Scientist: The binder covers a mostly helical surface on a MADF domain-containing protein from aphids (Aphidinae).

The target sequence, possibly a single domain, is: MASKLVFSPSEDEILIQEVQANSILYDLADANYKNIIMKDSIWTEISLKIGKSVDDTKKRWKNIRDSYSKNKRKPGTGSAATKKKWNFAPHLGFLDRVEYE

The starting binder, a nanobody numbered sequentially along its chain, is: EVQLVESGGGLVQPGGSLRLSCAASGVTSDINIMGWFRQAPGKGREFVATHLRGPNLGRTNYADSVKGRFTISRDNAGNSVYLQMNSLRAEDTAVYYCLFIEFSLGGGGRLSYYWGQGTQVTVSS

Backbone model:
Amino acid sequence: MASKLVFSPSEDEILIQEVQANSILYDLADANYKNIIMKDSIWTEISLKIGKSVDDTKKRWKNIRDSYSKNKRKPGTGSAATKKKWNFAPHLGFLDRVEYE
Amino acid sequence: EVQLVESGGGLVQPGGSLRLSCAASGVTSDINIMGWFRQAPGKGREFVATHLRGPNLGRTNYADSVKGRFTISRDNAGNSVYLQMNSLRAEDTAVYYCLFIEFSLGGGGRLSYYWGQGTQVTVSS
């Protein structure tokens, strides 16, 4: 049975830090954003550091990014936004300065 | 076929230095990763450092436990990788394995992984 994507808190932290350090992976204005081989080589380097497959690493980042975007777009639901602070929000501010996918 | 030859391991006292070397032959791509993993007795393989090479691209990455003490580098041809290990500690004792990753033509994330046979590093009084 294939398990769900499982990243520990420390693995997620490494992933976020590595993506932040590599604008090619998220910033649509990066000159090399469309260079698939360059992006894949950097994803491979990150996956080695984390100890996960490249596909799982990319998938986890997509999940983190999408959750961040979703949580930012809950304006006006004040009571719903109060108690369950999403763990990664303080670390994802670099996405606010760029147009990202 | 890529082949890897590792050297430079040995016995050293705490605080000492060693330099590991790994030479790759049969390399055909301009974009590749060379690096080092290590395995201590009773433990799994642990990431140490990588050097990513490509056109206008040279990047290094390190495990937090070795930052500031270890330096990865390559020769001008890019087919040999080195790990300068300074300020060695007992916990650095392990078999160090060279890793080479080559990217397939046409992209798409297809990778070929090659491992060396390992070289022993022992840090002991």

What does that surface offer?

Colleague: Exposed hydrophobic side chains, including Ile37, Met38, Ile42 and Leu48, lie among polar and charged ones such as Asp40, Ser41, Thr44, Glu45 and Lys49. The nanobody meets them with all three CDR loops and part of its framework. Every structure and outcome here is a computer prediction, untested by experiment.

Scientist: Call the best design so far the parent. What happens with I33Y in CDR1, L57N in CDR2 and G108Y in CDR3?

Colleague: The modelled interaction gets far weaker, so the parent stays. Binder Ile33 originally rests against target Thr44 and Glu45, while the other two positions only graze the surface. The variant has no reliable placement. Tyrosine might crowd position 33, but the three edits can't be separated.

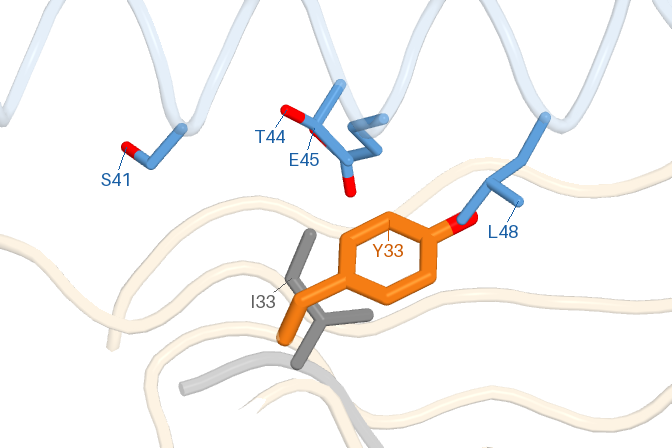
I33Y overlaid on the parent's pose near target Thr44 and Glu45, with the old side chain gray, the new one orange and target residues blue. Here and below, any dashes link polar atoms that lie close in one sampled model; a bond that most other predictions lack is treated as absent in the text.

Scientist: What about G107F in CDR3?

Colleague: The modelled interaction is about the same, and the edit is dropped. The glycine brushes target Ile37, but the ring finds no lasting partner, and binder Leu52 loses its packing on target Ile42.

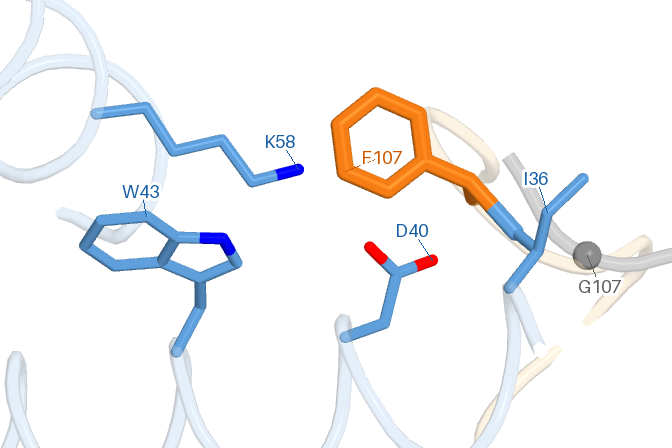
G107F near target Ile36 and Asp40, with the old binder overlaid on the new pose.

Scientist: And L99I, at the base of CDR3?

Colleague: There is no real change in the modelled interaction, so leucine stays. It lies against target Leu48, which isoleucine hardly reaches, yet the looser contact seems tolerated.

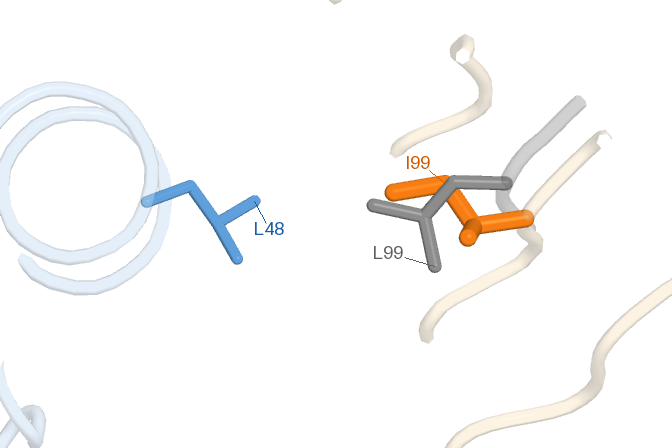
L99I beside target Leu48.

Scientist: How does L99M compare?

Colleague: It also leaves the modelled interaction level, and isn't kept. Flexible, nonpolar methionine packs against target Leu48 as leucine does.

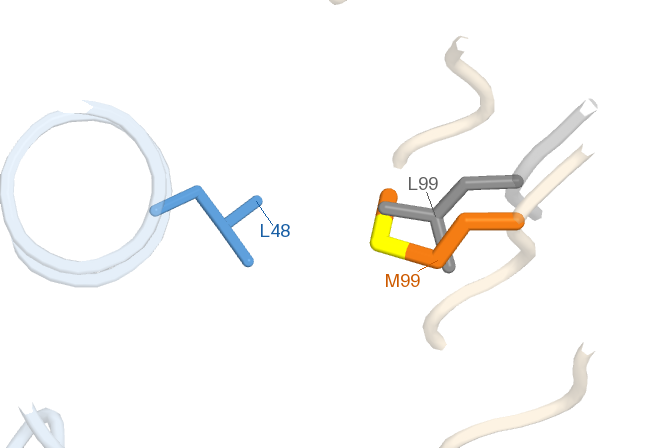
L99M beside target Leu48.

Scientist: What does L111A do, further along CDR3?

Colleague: The modelled interaction gets stronger, making this the new parent. The leucine only skims target Thr44 and Val54, and alanine makes no persistent contact, so contacts don't explain the gain. Perhaps the loop settles more easily with less bulk.

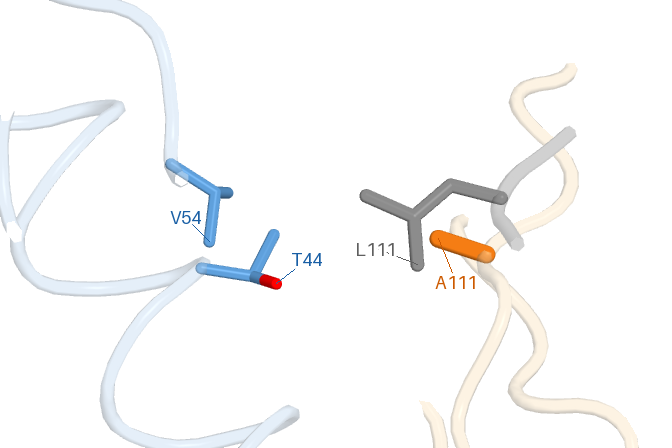
L111A near target Thr44 and Val54.

Scientist: Next is G109R in the same loop.

Colleague: That weakens the modelled interaction, and it is discarded. The glycine lightly touches target Ile37 and Asp40. Arginine could in principle pair with the aspartate, but it forms no stable contact.

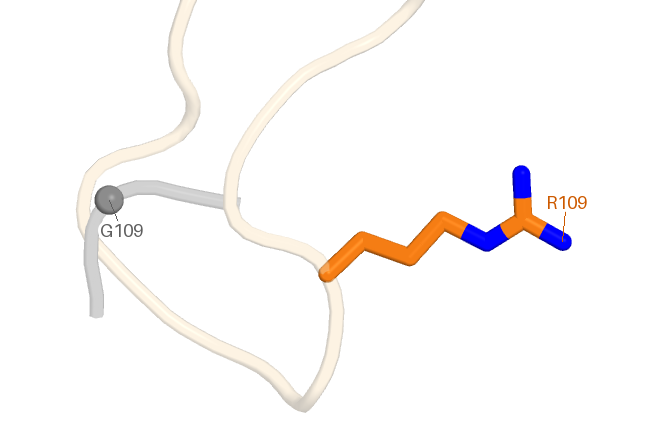
G109R with the old binder overlaid on the new pose and no target residue close enough to draw.

Scientist: And G109F?

Colleague: The modelled interaction holds steady, so the parent is unchanged. The ring packs against target Asp40, and binder Asn61 gains a hydrogen bond to target Glu18. There is apparently room for a side chain, though these added contacts bring no clear benefit.

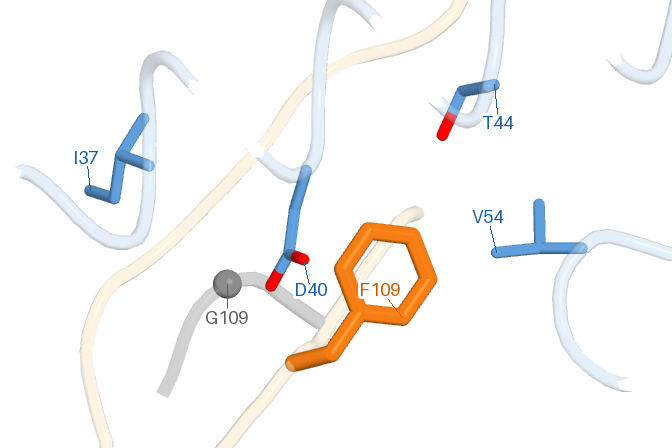
G109F near target Ile37, Asp40 and Thr44.

Scientist: Back in CDR1, what about I33T?

Colleague: The modelled interaction is weaker, so isoleucine stays. Its packing on target Thr44 and Glu45 shrinks to a glancing touch on Glu45, and binder Leu99 loses target Leu48. A few contacts appear elsewhere, but the smaller, more polar threonine probably leaves this central spot underfilled.

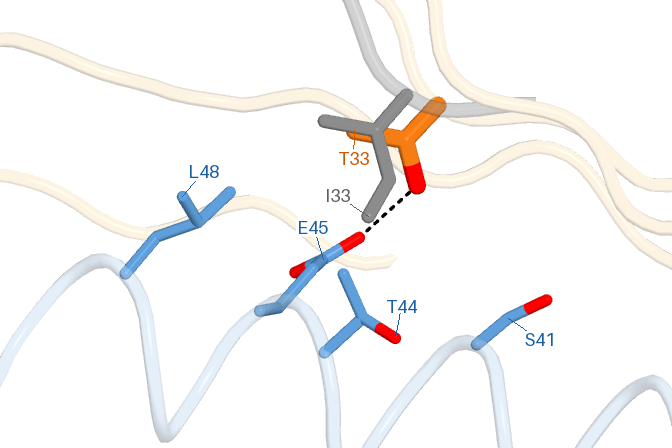
I33T near target Thr44, Glu45 and Leu48.

Scientist: The next step is L57Y in CDR2.

Colleague: This strengthens the modelled interaction and becomes the parent. Leucine only grazes target Met38, Ser41 and Ile42, whereas tyrosine packs on Met38 and Ile42 and hydrogen bonds to Asn22. The broad ring likely covers that hydrophobic patch better. Elsewhere, binder Thr50 packs on target Glu45, binder Asn61 bonds to target Glu18, and binder Tyr62 makes a backbone hydrogen bond with target Lys49.

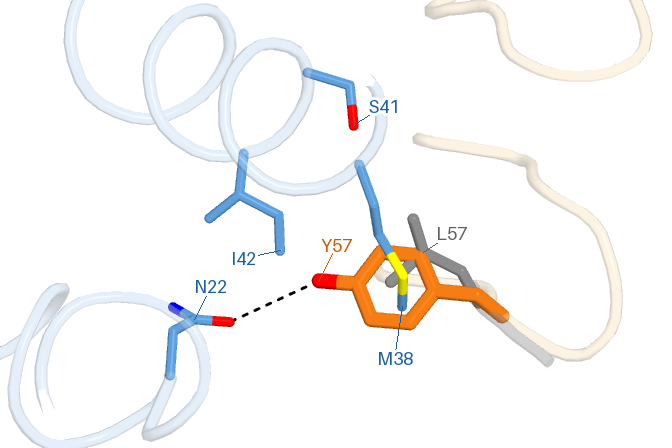
L57Y near target Asn22, Met38 and Ile42.

Scientist: What does L99W do?

Colleague: The modelled interaction becomes much weaker, and the edit is dropped. In place of leucine's fit against target Leu48, there is no dependable binding pose. Since isoleucine and methionine are tolerated, tryptophan is probably too large.

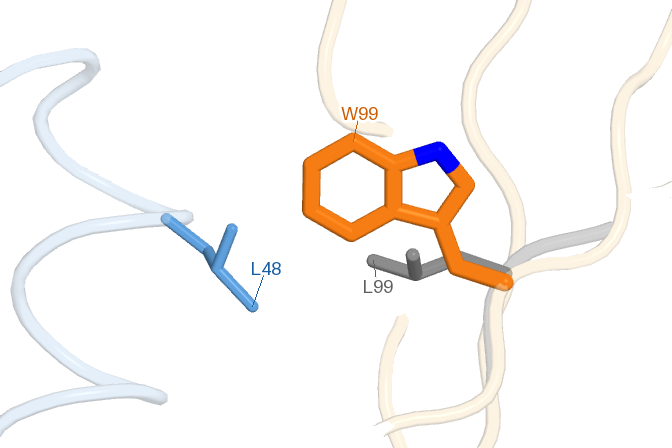
L99W beside target Leu48.

Scientist: Now R59A in CDR2, with L105I and G109E in CDR3?

Colleague: Together they make the modelled interaction weaker, and none is kept. Binder Arg59 forms salt bridges with target Glu18 and Glu45 and a hydrogen bond with Asn22, while alanine merely brushes Glu45. Binder Ile105 still packs on target Ile37, and binder Glu109 makes no regular contact. The lost charge pairs are a plausible cause, but so is placing an acid near target Asp40.

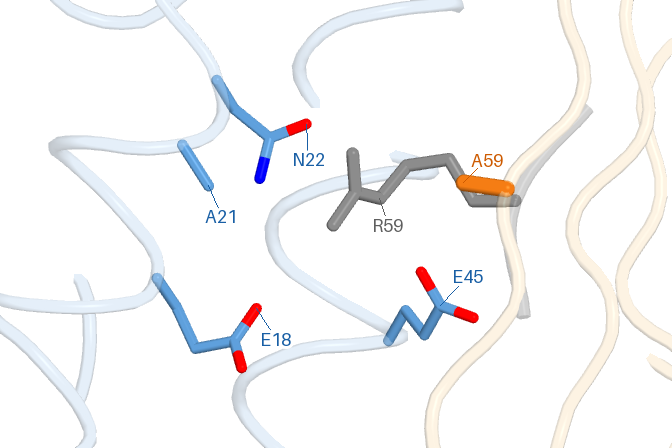
R59A near target Glu18, Asn22 and Glu45.

Scientist: How does G109R fare on the current parent?

Colleague: The modelled interaction is far weaker, so it is discarded again. Arginine loses glycine's slight touch on target Asp40 and finds no steady partner. The pose shifts, and binder Arg59, Asn61 and Tyr62 lose contacts with target Asn22, Glu45 and Lys49, respectively. A local edit can evidently disturb distant parts of the interface.

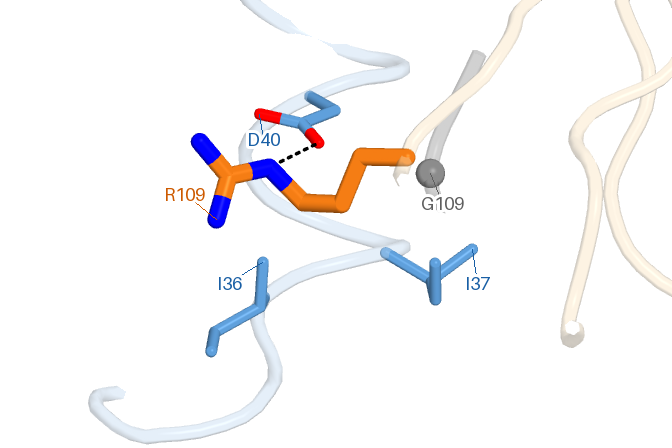
G109R near target Ile36, Ile37 and Asp40.

Scientist: What about L52K and Y57N in CDR2, plus I101W in CDR3?

Colleague: The modelled interaction weakens sharply, and the parent stands. The original side chains pack on the target: Leu52 on Ser41 and Ile42, Tyr57 on Met38 and Ile42, and Ile101 on Leu48. The variant can't be placed with confidence. Added charge, a lost ring or extra bulk could each be responsible.

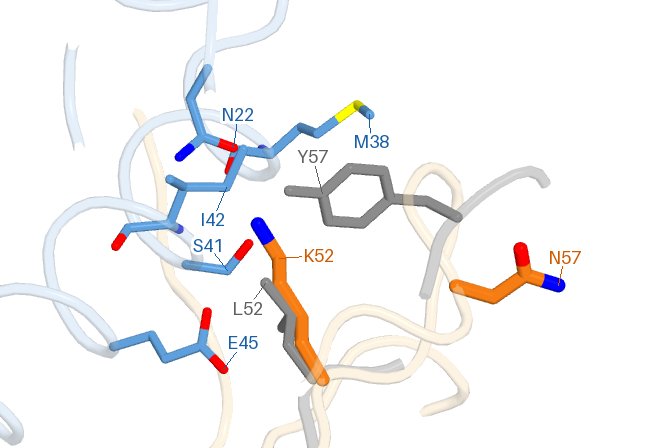
L52K and Y57N overlaid on the parent's pose near target Met38, Ser41 and Ile42.

Scientist: And L105K in CDR3?

Colleague: It makes little difference to the modelled interaction and isn't kept. Leucine's packing against target Ile37 fades to a light touch with lysine, which suggests that this contact carries little weight in this parent.

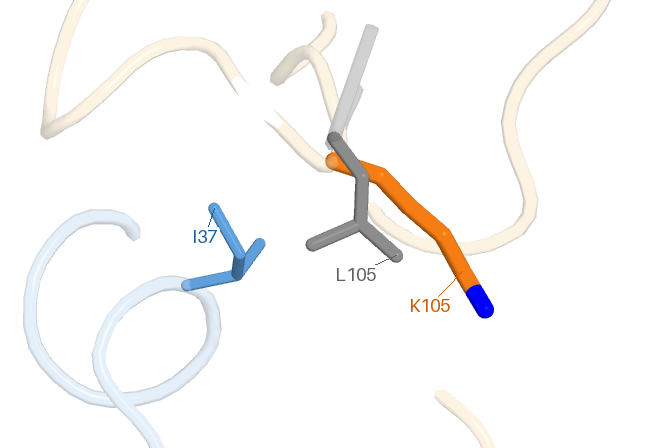
L105K beside target Ile37.

Scientist: What follows from Y57D?

Colleague: A weaker modelled interaction, so tyrosine stays. Aspartate keeps neither the packing on target Met38 and Ile42 nor the bond to Asn22. Binder Thr50 also stops packing on target Glu45, and binder Arg59 loses its salt bridge to target Glu18. A short, charged side chain seems a poor cover for this patch.

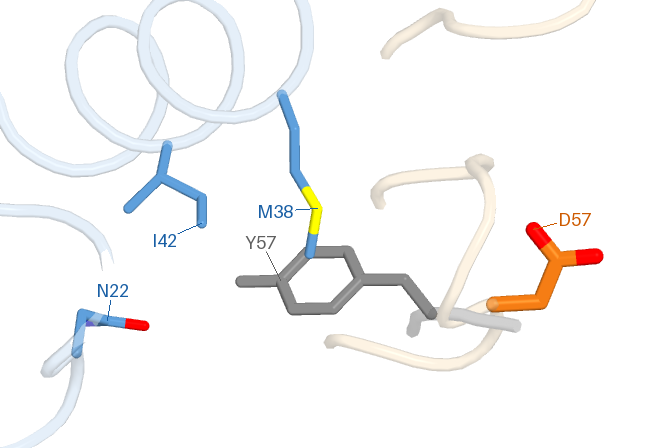
Y57D near target Asn22, Met38 and Ile42.

Scientist: How about I33L in CDR1, with F103L and Y113W in CDR3?

Colleague: The modelled interaction gets much weaker, and all three are dropped. In the parent, Ile33 packs on target Thr44 and Glu45, Phe103 packs on target Ser41 and Thr44, and Tyr113 just reaches Thr44. No trustworthy pose emerges for the variant. Hydrophobic character is preserved, so shape may matter, though no single edit can be blamed.

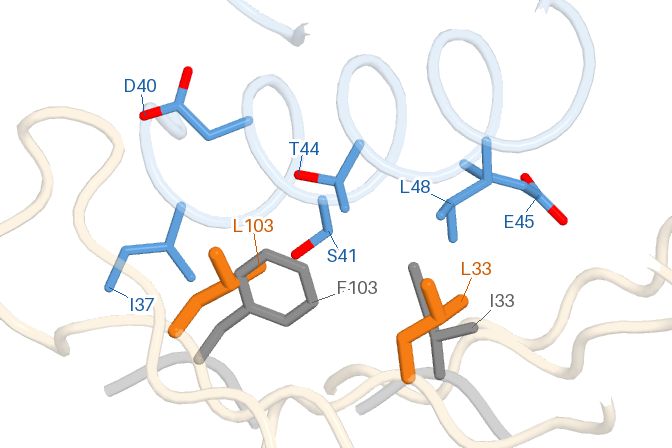
F103L and I33L near target Ser41, Thr44 and Glu45.

Scientist: Then I31Y in CDR1, with G109V and Y113K in CDR3?

Colleague: The modelled interaction grows stronger, and this becomes the parent. Binder Tyr31 keeps isoleucine's packing on target Ile37 while adding Met38 and a hydrogen bond to Asn35. Binder Val109 packs on target Ile36, Ile37 and Asp40, where glycine only brushed Asp40. Binder Lys113 trades a faint touch on target Thr44 for one on Leu48. Binder Phe103 also gains target Ile37, and Leu105 gains target Ile36. Fuller coverage of those two isoleucines may explain the gain, but the credit belongs to the set.

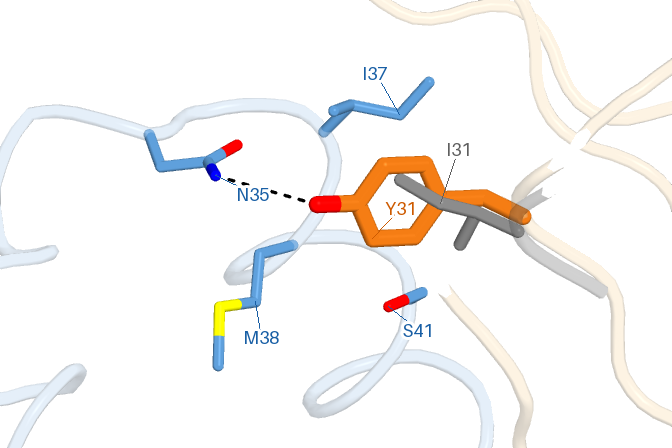
I31Y near target Asn35, Ile37 and Met38.

Scientist: What does Y57F do?

Colleague: The modelled interaction is essentially unchanged, so the parent keeps tyrosine. Both rings pack on target Met38 and Ile42, and tyrosine's bond to Asn22 is already absent in this parent. The ring appears to matter more than the hydroxyl.

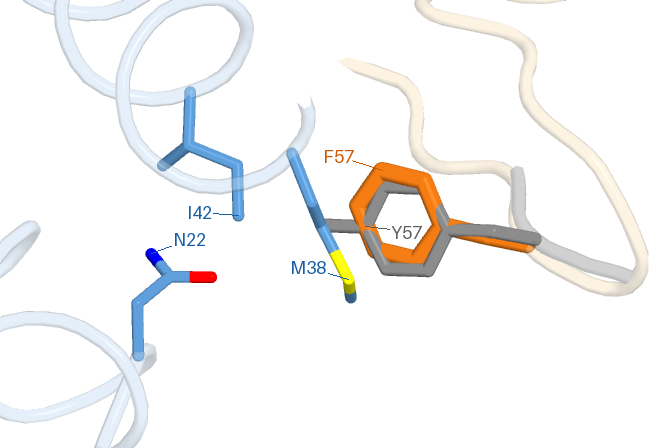
Y57F near target Asn22, Met38 and Ile42.

Scientist: And Y57R?

Colleague: The modelled interaction gets weaker, and the edit is discarded. Arginine doesn't hold on to target Met38 or Ile42. The binder also loses Tyr31's bond to target Asn35, Thr50's packing on Glu45 and Arg59's salt bridge to Glu18. Both charges fare poorly here, consistent with a patch that prefers a neutral ring.

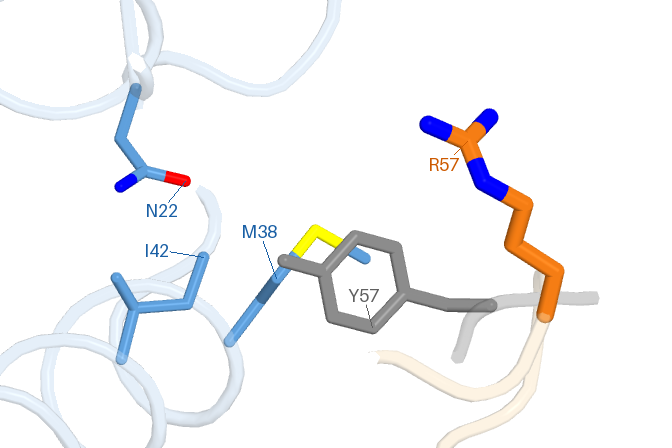
Y57R near target Asn22, Met38 and Ile42.

Scientist: Which design comes out best overall?

Colleague: The one carrying L111A, L57Y, I31Y, G109V and Y113K. Its modelled interaction is far stronger than the starting design's, and its interface is predicted with confidence.

Its sequence is: EVQLVESGGGLVQPGGSLRLSCAASGVTSDYNIMGWFRQAPGKGREFVATHLRGPNYGRTNYADSVKGRFTISRDNAGNSVYLQMNSLRAEDTAVYYCLFIEFSLGGGVRASKYWGQGTQVTVSS

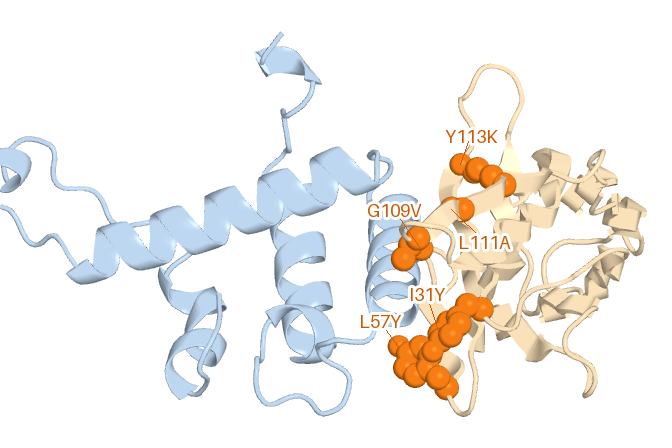
The final complex, with the target pale blue, the binder pale orange and side chains that differ from the start as orange spheres.

Scientist: So what does this target want from a binder?

Colleague: The predictions favor close hydrophobic coverage with polar contacts alongside. The clearest preferences on the binder are an aromatic ring at 57 over target Met38 and Ile42, isoleucine at 33 against target Thr44 and Glu45, and a medium nonpolar side chain at 99 by target Leu48. Alanine is preferred to leucine at 111.

Other features belong to the best model but aren't individually established. Binder Tyr31, Phe103, Leu105 and Val109 surround target Ile37, while binder Phe37, Phe47 and Ile101 cover target Leu48. Binder Leu52 rests on target Ser41 and Ile42. Binder Arg59 pairs with target Glu18 and Glu45, supported by hydrogen bonds from binder Thr50, Asn61 and Tyr62.

The predictions argue against either charge at binder position 57, threonine at 33, tryptophan at 99 and arginine at 109.